The target is the lipoyl-binding domain of the dihydrolipoyllysine-residue acetyltransferase component of the Bacillus subtilis acetoin cleaving system.

Target sequence: AVKVVMPKLGMAMKQGEVSIWNKKVGDPVEKGESIASIQSEKIEMEIEAPEKGTLIDIKVKEGEEVPPGTAICYIG

Starting design, a 69-residue minibinder: GPKFVKVAIFKQRKSGIFELVDENGNEIFIKYDKPMSDEELKKLARRLAKEHYPEVKEIEIEIEPIDPQ

Predicted complex (target, then binder):
Amino acid sequence: AVKVVMPKLGMAMKQGEVSIWNKKVGDPVEKGESIASIQSEKIEMEIEAPEKGTLIDIKVKEGEEVPPGTAICYIG
Amino acid sequence: GPKFVKVAIFKQRKSGIFELVDENGNEIFIKYDKPMSDEELKKLARRLAKEHYPEVKEIEIEIEPIDPQ
């Protein structure tokens, strides 16, 4: 399974939040397809699926803040 | 103005972000929304650094993977 992590968006980022999940567990995903929107104090962006597969696990709920490097979901 | 700028590039397949950081720690974030090769990204990063920091003498560029394993 491919691990997707909260990226570090800027040197000062301590926490990031998943603001919206665009996919549910069980949904197919294509490489480059937006799977979530994330935000920090400074910027927001969409996280793209790094590989084609199926979203098999969501580790971080909408509104939950986690540090960079935290696994947010897995694609299988 | 600043003479050294570090550009960190957060690259995804269809989009990404440039983070420009000057020697004083000031940050500029610039989003892009199209597929770009590493070479194209580095070329654009240098252009953006010179546009925002006309006196820059040294530009350090790093492309950071979205899934660091």

Every structure and binding outcome here is a computational prediction, not a measurement.

The site centres on the target strand from Glu44 to Glu48 and the loops around it. Target Pro7, Leu9, Ile43 and Met45 form a nonpolar patch, covered by Phe10, Ile17 and Phe29 of the binder's sheet. On one side, the binder loop from Gln12 to Ser15 hydrogen-bonds to target Glu48 and rests against target Lys31 and Gly32. On the other, binder Glu19 and Glu27 reach the backbone of target Met11, and Glu27 also pairs with target Lys42. Each step makes one mutation in the parent, the best design so far.

## Step 1: I17V

Under I17V, the predicted affinity does not move appreciably. Binder Ile17, on strand 2, lies against target Ile43 and Met45. Valine is one carbon smaller but still branched and nonpolar, and it reaches both residues, which probably explains the tie. The parent keeps Ile17.

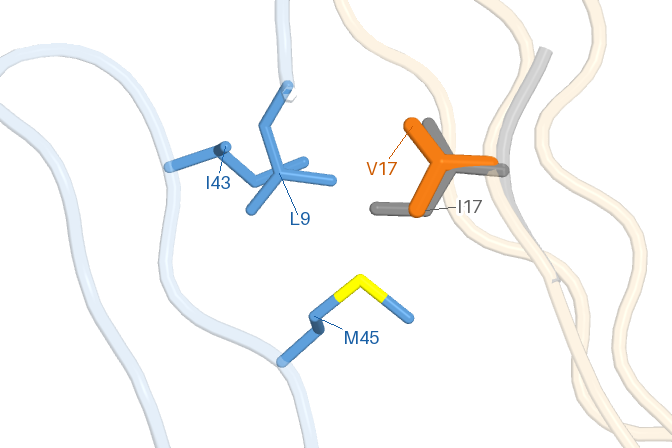
I17V beside target Leu9, Ile43 and Met45, with the old side chain in gray, the new one in orange and target residues in blue. These views use one predicted model apiece and draw its polar contacts as dashes; the text follows the consensus of the predictions, so the two can differ.

## Step 2: F29Q

With the parent as the baseline, F29Q lowers the computed affinity. From strand 3, binder Phe29 spreads over target Leu9, Gly10, Lys42 and Ile43. The glutamine variant cannot be placed reliably on the target, so its contacts are unknown. A flexible, polar amide is plausibly a poor substitute for a broad ring on this surface. Phe29 stays.

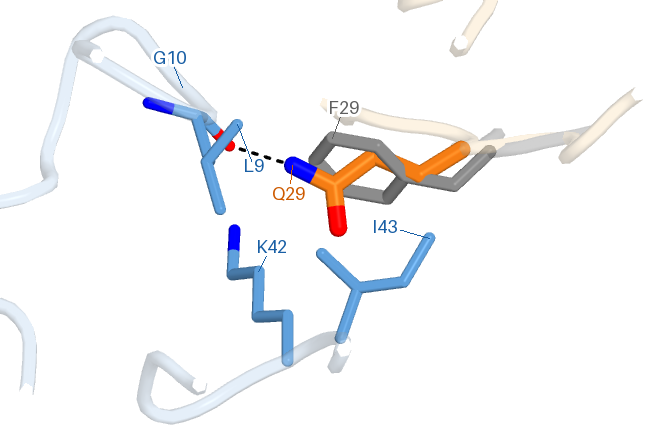
F29Q with target Leu9, Gly10, Lys42 and Ile43.

## Step 3: K14H

In terms of predicted binding, K14H leaves the binder on par with the parent. Binder Lys14, in the loop, touches target Gly32 and hydrogen-bonds through its own backbone to target Glu48. Histidine preserves both contacts and adds a hydrogen bond to the Gly32 backbone. That bond brings no evident gain, perhaps because it only replaces one to water. The mutation is set aside.

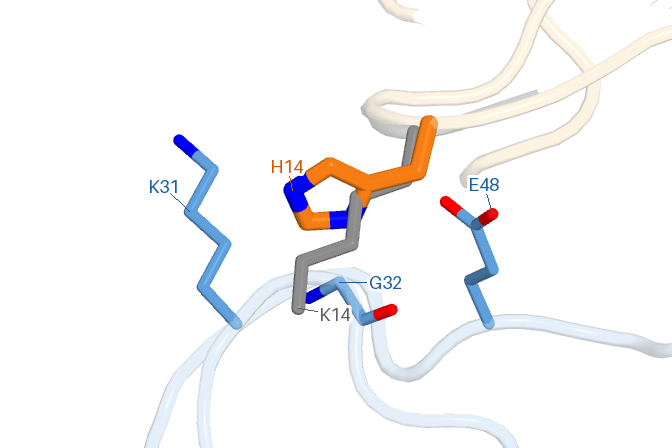
K14H near target Lys31, Gly32 and Glu48.

## Step 4: V21M

The modelled outcome of V21M is a complex of about the same stability. Binder Val21, on strand 2, only grazes target Met11, whereas the longer methionine settles against it. Contact between two flexible side chains may gain too little to repay the cost of ordering them. The parent is unchanged.

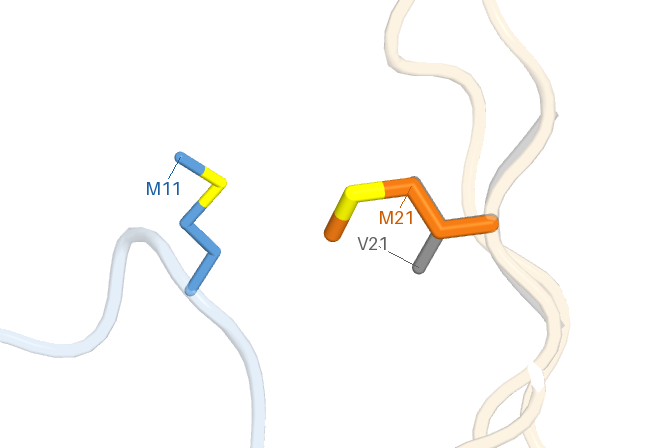
V21M next to target Met11.

## Step 5: E27K

Modelling suggests that, upon E27K, the binder loses affinity. Binder Glu27, on strand 3, forms a salt bridge with target Lys42 and accepts a hydrogen bond from the backbone of target Met11. No dependable arrangement emerges for the variant, but a lysine side chain can fill neither role and would likely repel Lys42. Glu27 is retained.

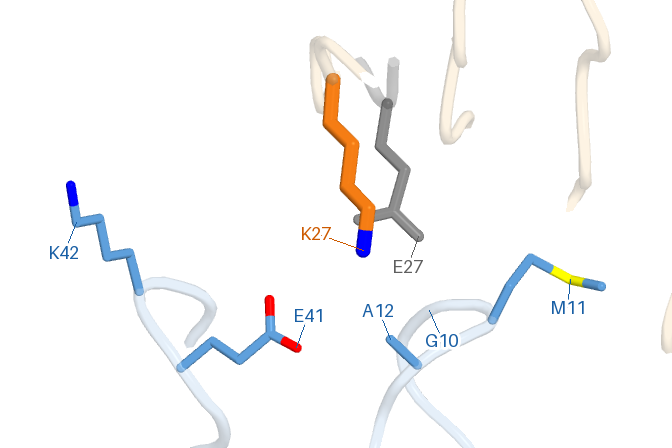
E27K among target Gly10, Met11, Ala12, Glu41 and Lys42.

## Step 6: F10I

F10I appears strongly detrimental to predicted binding. Binder Phe10, on strand 1, nestles against target Pro7, Leu9 and Met45. With isoleucine, the binding geometry becomes uncertain. Both side chains are nonpolar, so the loss suggests that this position needs the reach or flat shape of a ring. The mutation is dropped.

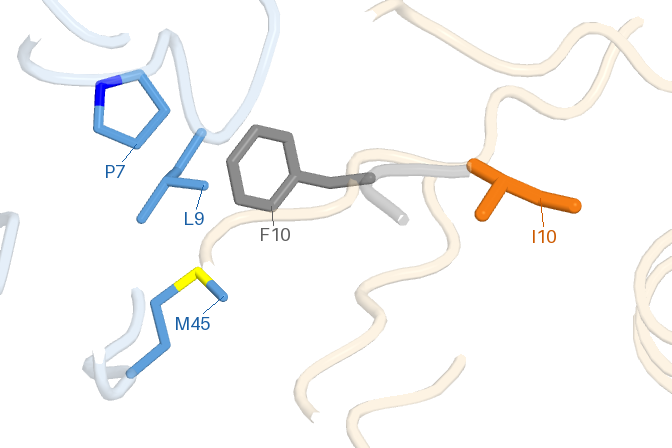
F10I laid onto the parent's pose, with target Pro7, Leu9 and Met45.

## Step 7: F29Y

Under F29Y, the expected affinity holds roughly steady. Binder Tyr29 still leans on target Lys42 and Ile43 but gives up the phenylalanine's contacts with target Leu9 and Gly10. Set beside F29Q, this suggests that having an aromatic ring matters more than its exact footprint. The parent keeps Phe29.

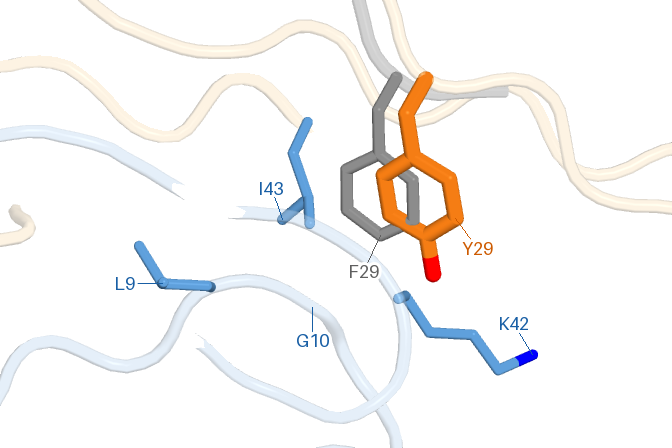
F29Y with target Leu9, Gly10, Lys42 and Ile43.

## Step 8: Q12E

Relative to the parent, Q12E lowers the predicted affinity. Binder Gln12 extends from the loop along target Met45 and Glu48, hydrogen-bonding to the target backbone at Glu46 and Glu48. The variant yields no trustworthy model of the complex. Glutamate has nearly the same shape, so the likely problems are its inability to donate a hydrogen bond and its negative charge beside an acidic strand. Gln12 stays.

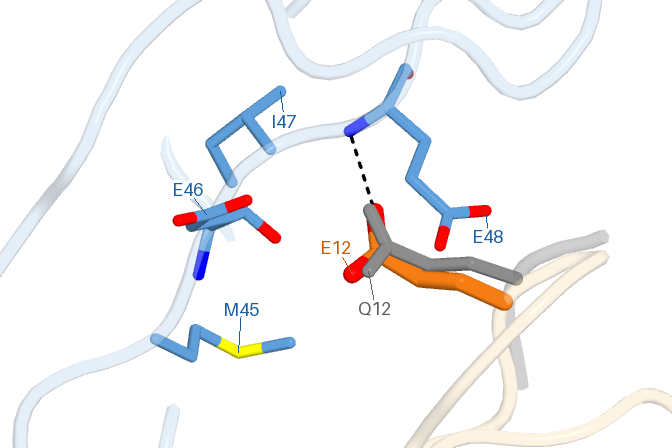
Q12E along target Met45, Glu46, Ile47 and Glu48.

## Step 9: F29N

For binding the target, F29N is predicted to make the binder inferior to the parent. Where binder Phe29 covers target Leu9, Gly10, Lys42 and Ile43, the asparagine variant has no well-defined placement. Both amides lose ground while tyrosine holds level, which supports a preference for a large aromatic face. The parent is unchanged.

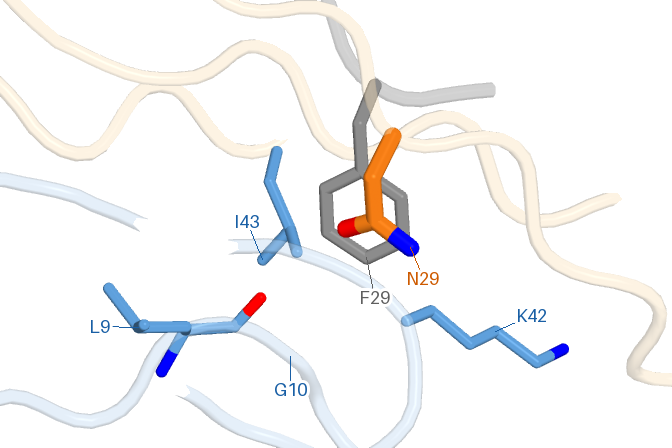
F29N with target Leu9, Gly10, Lys42 and Ile43.

## Step 10: F10Y

The computed outcome of F10Y is a more stable complex. The binder's ring trades its contacts with target Pro7 and Met45 for target Lys8 and Gly10, remains on Leu9, and gains a hydrogen bond to the Gly10 backbone. Elsewhere, binder Pro68 comes against target Pro50. Tyrosine retains the ring that isoleucine lacks, and its hydroxyl probably helps by anchoring that ring to the target loop. F10Y is carried forward.

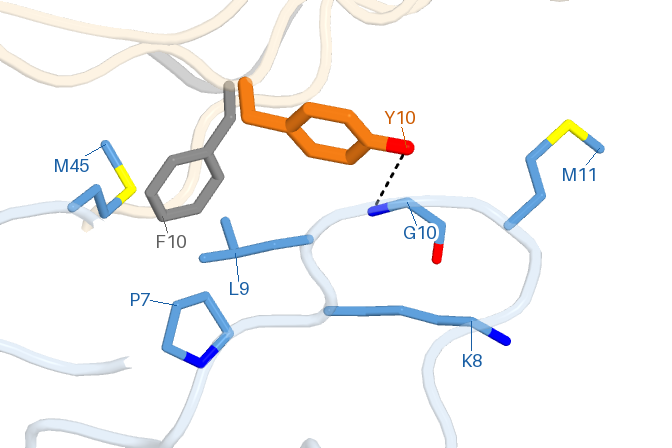
F10Y beside target Pro7 through Met11 and Met45.

## Step 11: Q12N

Modelling suggests that, upon Q12N, the binder loses a great deal of affinity. Asparagine keeps the amide with which binder Gln12 bonds to the backbone of target Glu46 and Glu48, but it is one methylene shorter. The variant's position on the target is unresolved, so insufficient reach is only an inference. Together with Q12E, the result points to a need for both the length and the neutral amide of glutamine. Gln12 is retained.

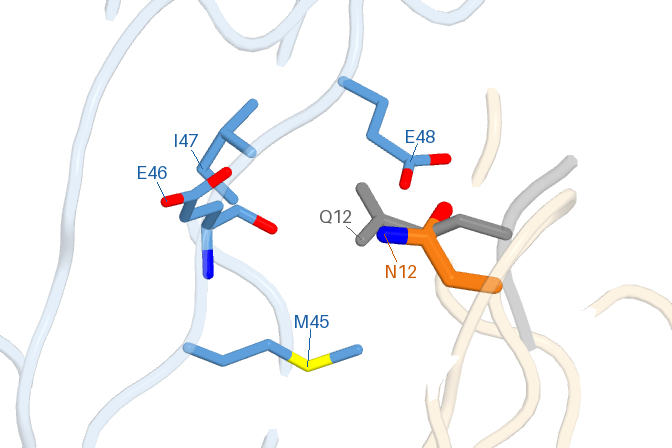
Q12N along target Met45, Glu46, Ile47 and Glu48.

## Step 12: E27L

E27L appears detrimental to modelled binding. Binder Leu27 still touches target Lys42, but the glutamate's salt bridge is gone. Binder Tyr10 and Glu19 also stop packing against target Gly10, and Glu19 loses its hydrogen bond to the target Met11 backbone. As both lysine and leucine fare worse, the negative charge seems to matter, possibly also by steadying the neighbouring contacts. Glu27 stays.

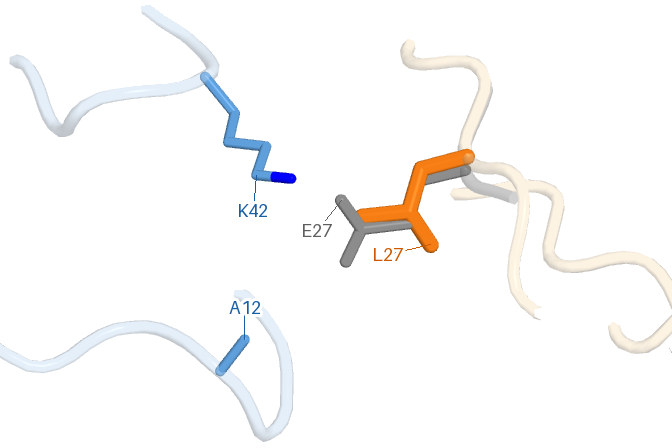
E27L near target Ala12 and Lys42.

## Step 13: K14G

Under K14G, the computed affinity stays about where it is. Removing the binder's side chain ends the contact with target Gly32, but the backbone hydrogen bond to target Glu48 survives, and binder Ile17 picks up target Leu9. Lysine, histidine and glycine perform alike, so position 14 probably contributes mainly through its backbone. The parent keeps Lys14.

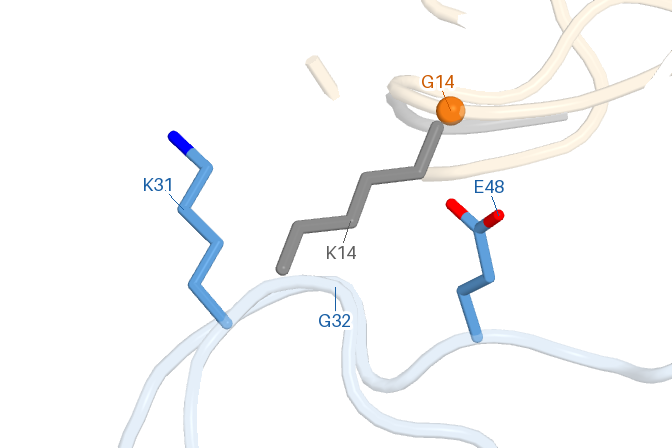
K14G near target Lys31, Gly32 and Glu48.

## Step 14: I17V

With the Tyr10 parent as the baseline, I17V keeps the predicted affinity about level. This time binder Val17 reaches target Met45 but not Ile43, whereas isoleucine meets both. The extra carbon seems to matter little in either background. The mutation is not adopted.

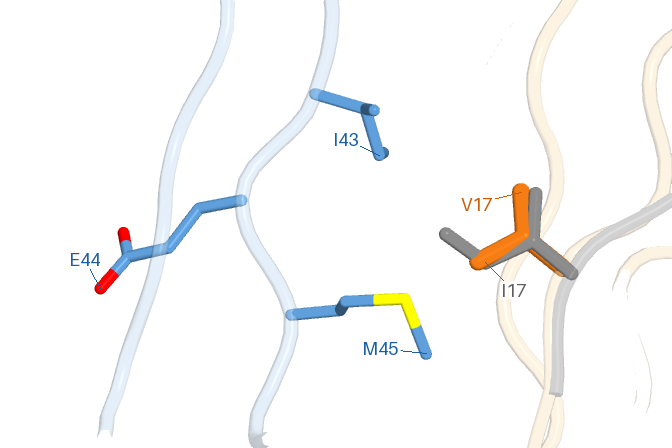
I17V beside target Ile43, Glu44 and Met45.

## Step 15: D67N

In terms of expected binding, D67N makes the binder superior to the parent. Binder Asp67, in the C-terminal tail, touches only target Pro50. Asparagine keeps that contact, adds target Val4 and hydrogen-bonds to the backbone of target Val5. Binder Gln69 now meets target Val2 and binder Arg13 regains target Gly32, while binder Pro68 leaves Pro50. The gain plausibly comes from exchanging a charge for an amide that can donate a hydrogen bond to the target strand. D67N joins F10Y in the parent.

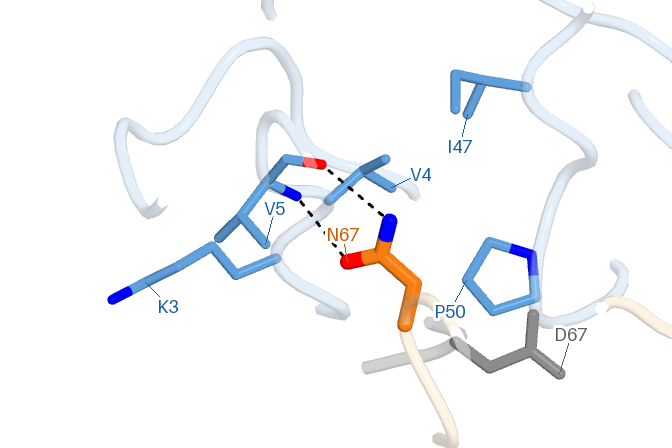
D67N among target Lys3, Val4, Val5, Ile47 and Pro50.

## Step 16: G16L

The predicted outcome of G16L is a greatly destabilized complex. Binder Gly16, on strand 2, just brushes target Met45, and leucine finds no lasting target contact. Binder Lys14 and Val21 gain packing against target Glu48 and Met11, respectively, but in the tail Asn67 slips off target Pro50 and Gln69 off target Val2. These shifts do not fully explain so large a loss. Glycine may permit a backbone shape or close approach that the adjoining loop needs. Gly16 stays.

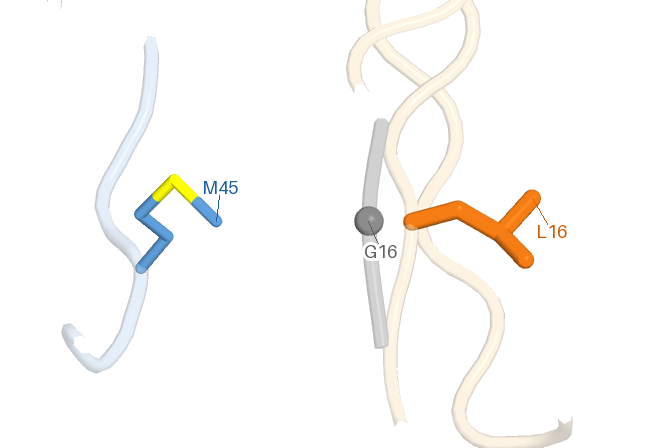
G16L next to target Met45.

## Step 17: E64H

Modelling suggests that, upon E64H, the binder gains affinity. Neither glutamate nor histidine at binder position 64, on strand 4, keeps a persistent contact with the target, and the only addition is binder Ile17 against target Leu9. That contact also appears with K14G, without benefit, so the contacts leave the gain unexplained. Less negative charge facing an acidic target is one possibility. E64H is carried forward.

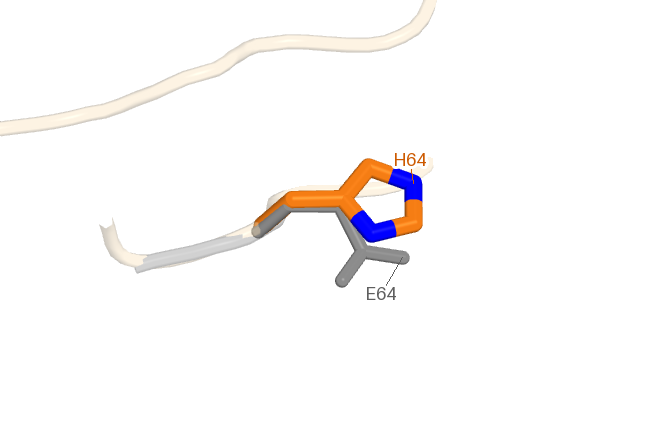
E64H, with no target residue close enough to be drawn.

## The resulting design

The best design overall is F10Y/D67N/E64H, predicted to bind far better than the start and modelled with a confident interface.

Final sequence: GPKFVKVAIYKQRKSGIFELVDENGNEIFIKYDKPMSDEELKKLARRLAKEHYPEVKEIEIEIHPINPQ

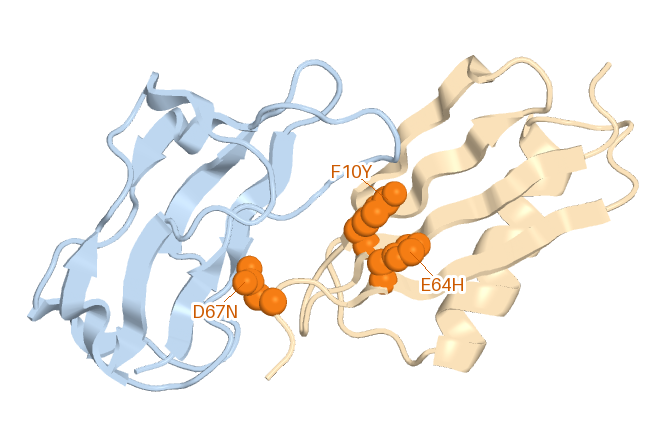
The whole final complex, with the target in pale blue, the binder in pale orange and the side chains of F10Y/D67N/E64H as orange spheres.

## What this target wants

The predictions favor aromatic rings at binder positions 10 and 29. Tyrosine does best of those tried at 10, where it both packs against the target's Lys8 to Gly10 loop and bonds to its backbone. Phenylalanine or tyrosine serves at 29, over target Lys42 and Ile43, and isoleucine or valine at 17 covers target Met45.

Around this core, they favor closely matched polar groups on the binder: Gln12 for the backbone of target Glu46 and Glu48, Glu27 for target Lys42, and Asn67 for the backbone of target Val5. Histidine is preferred to glutamate at binder position 64 for unclear reasons, while positions 14 and 21 tolerate the substitutions tried.

The changes to avoid, by these predictions, are replacing the ring at 10 with isoleucine or the ring at 29 with an amide, shortening or charging Gln12, removing the acid at 27, and putting a bulky residue such as leucine in place of Gly16.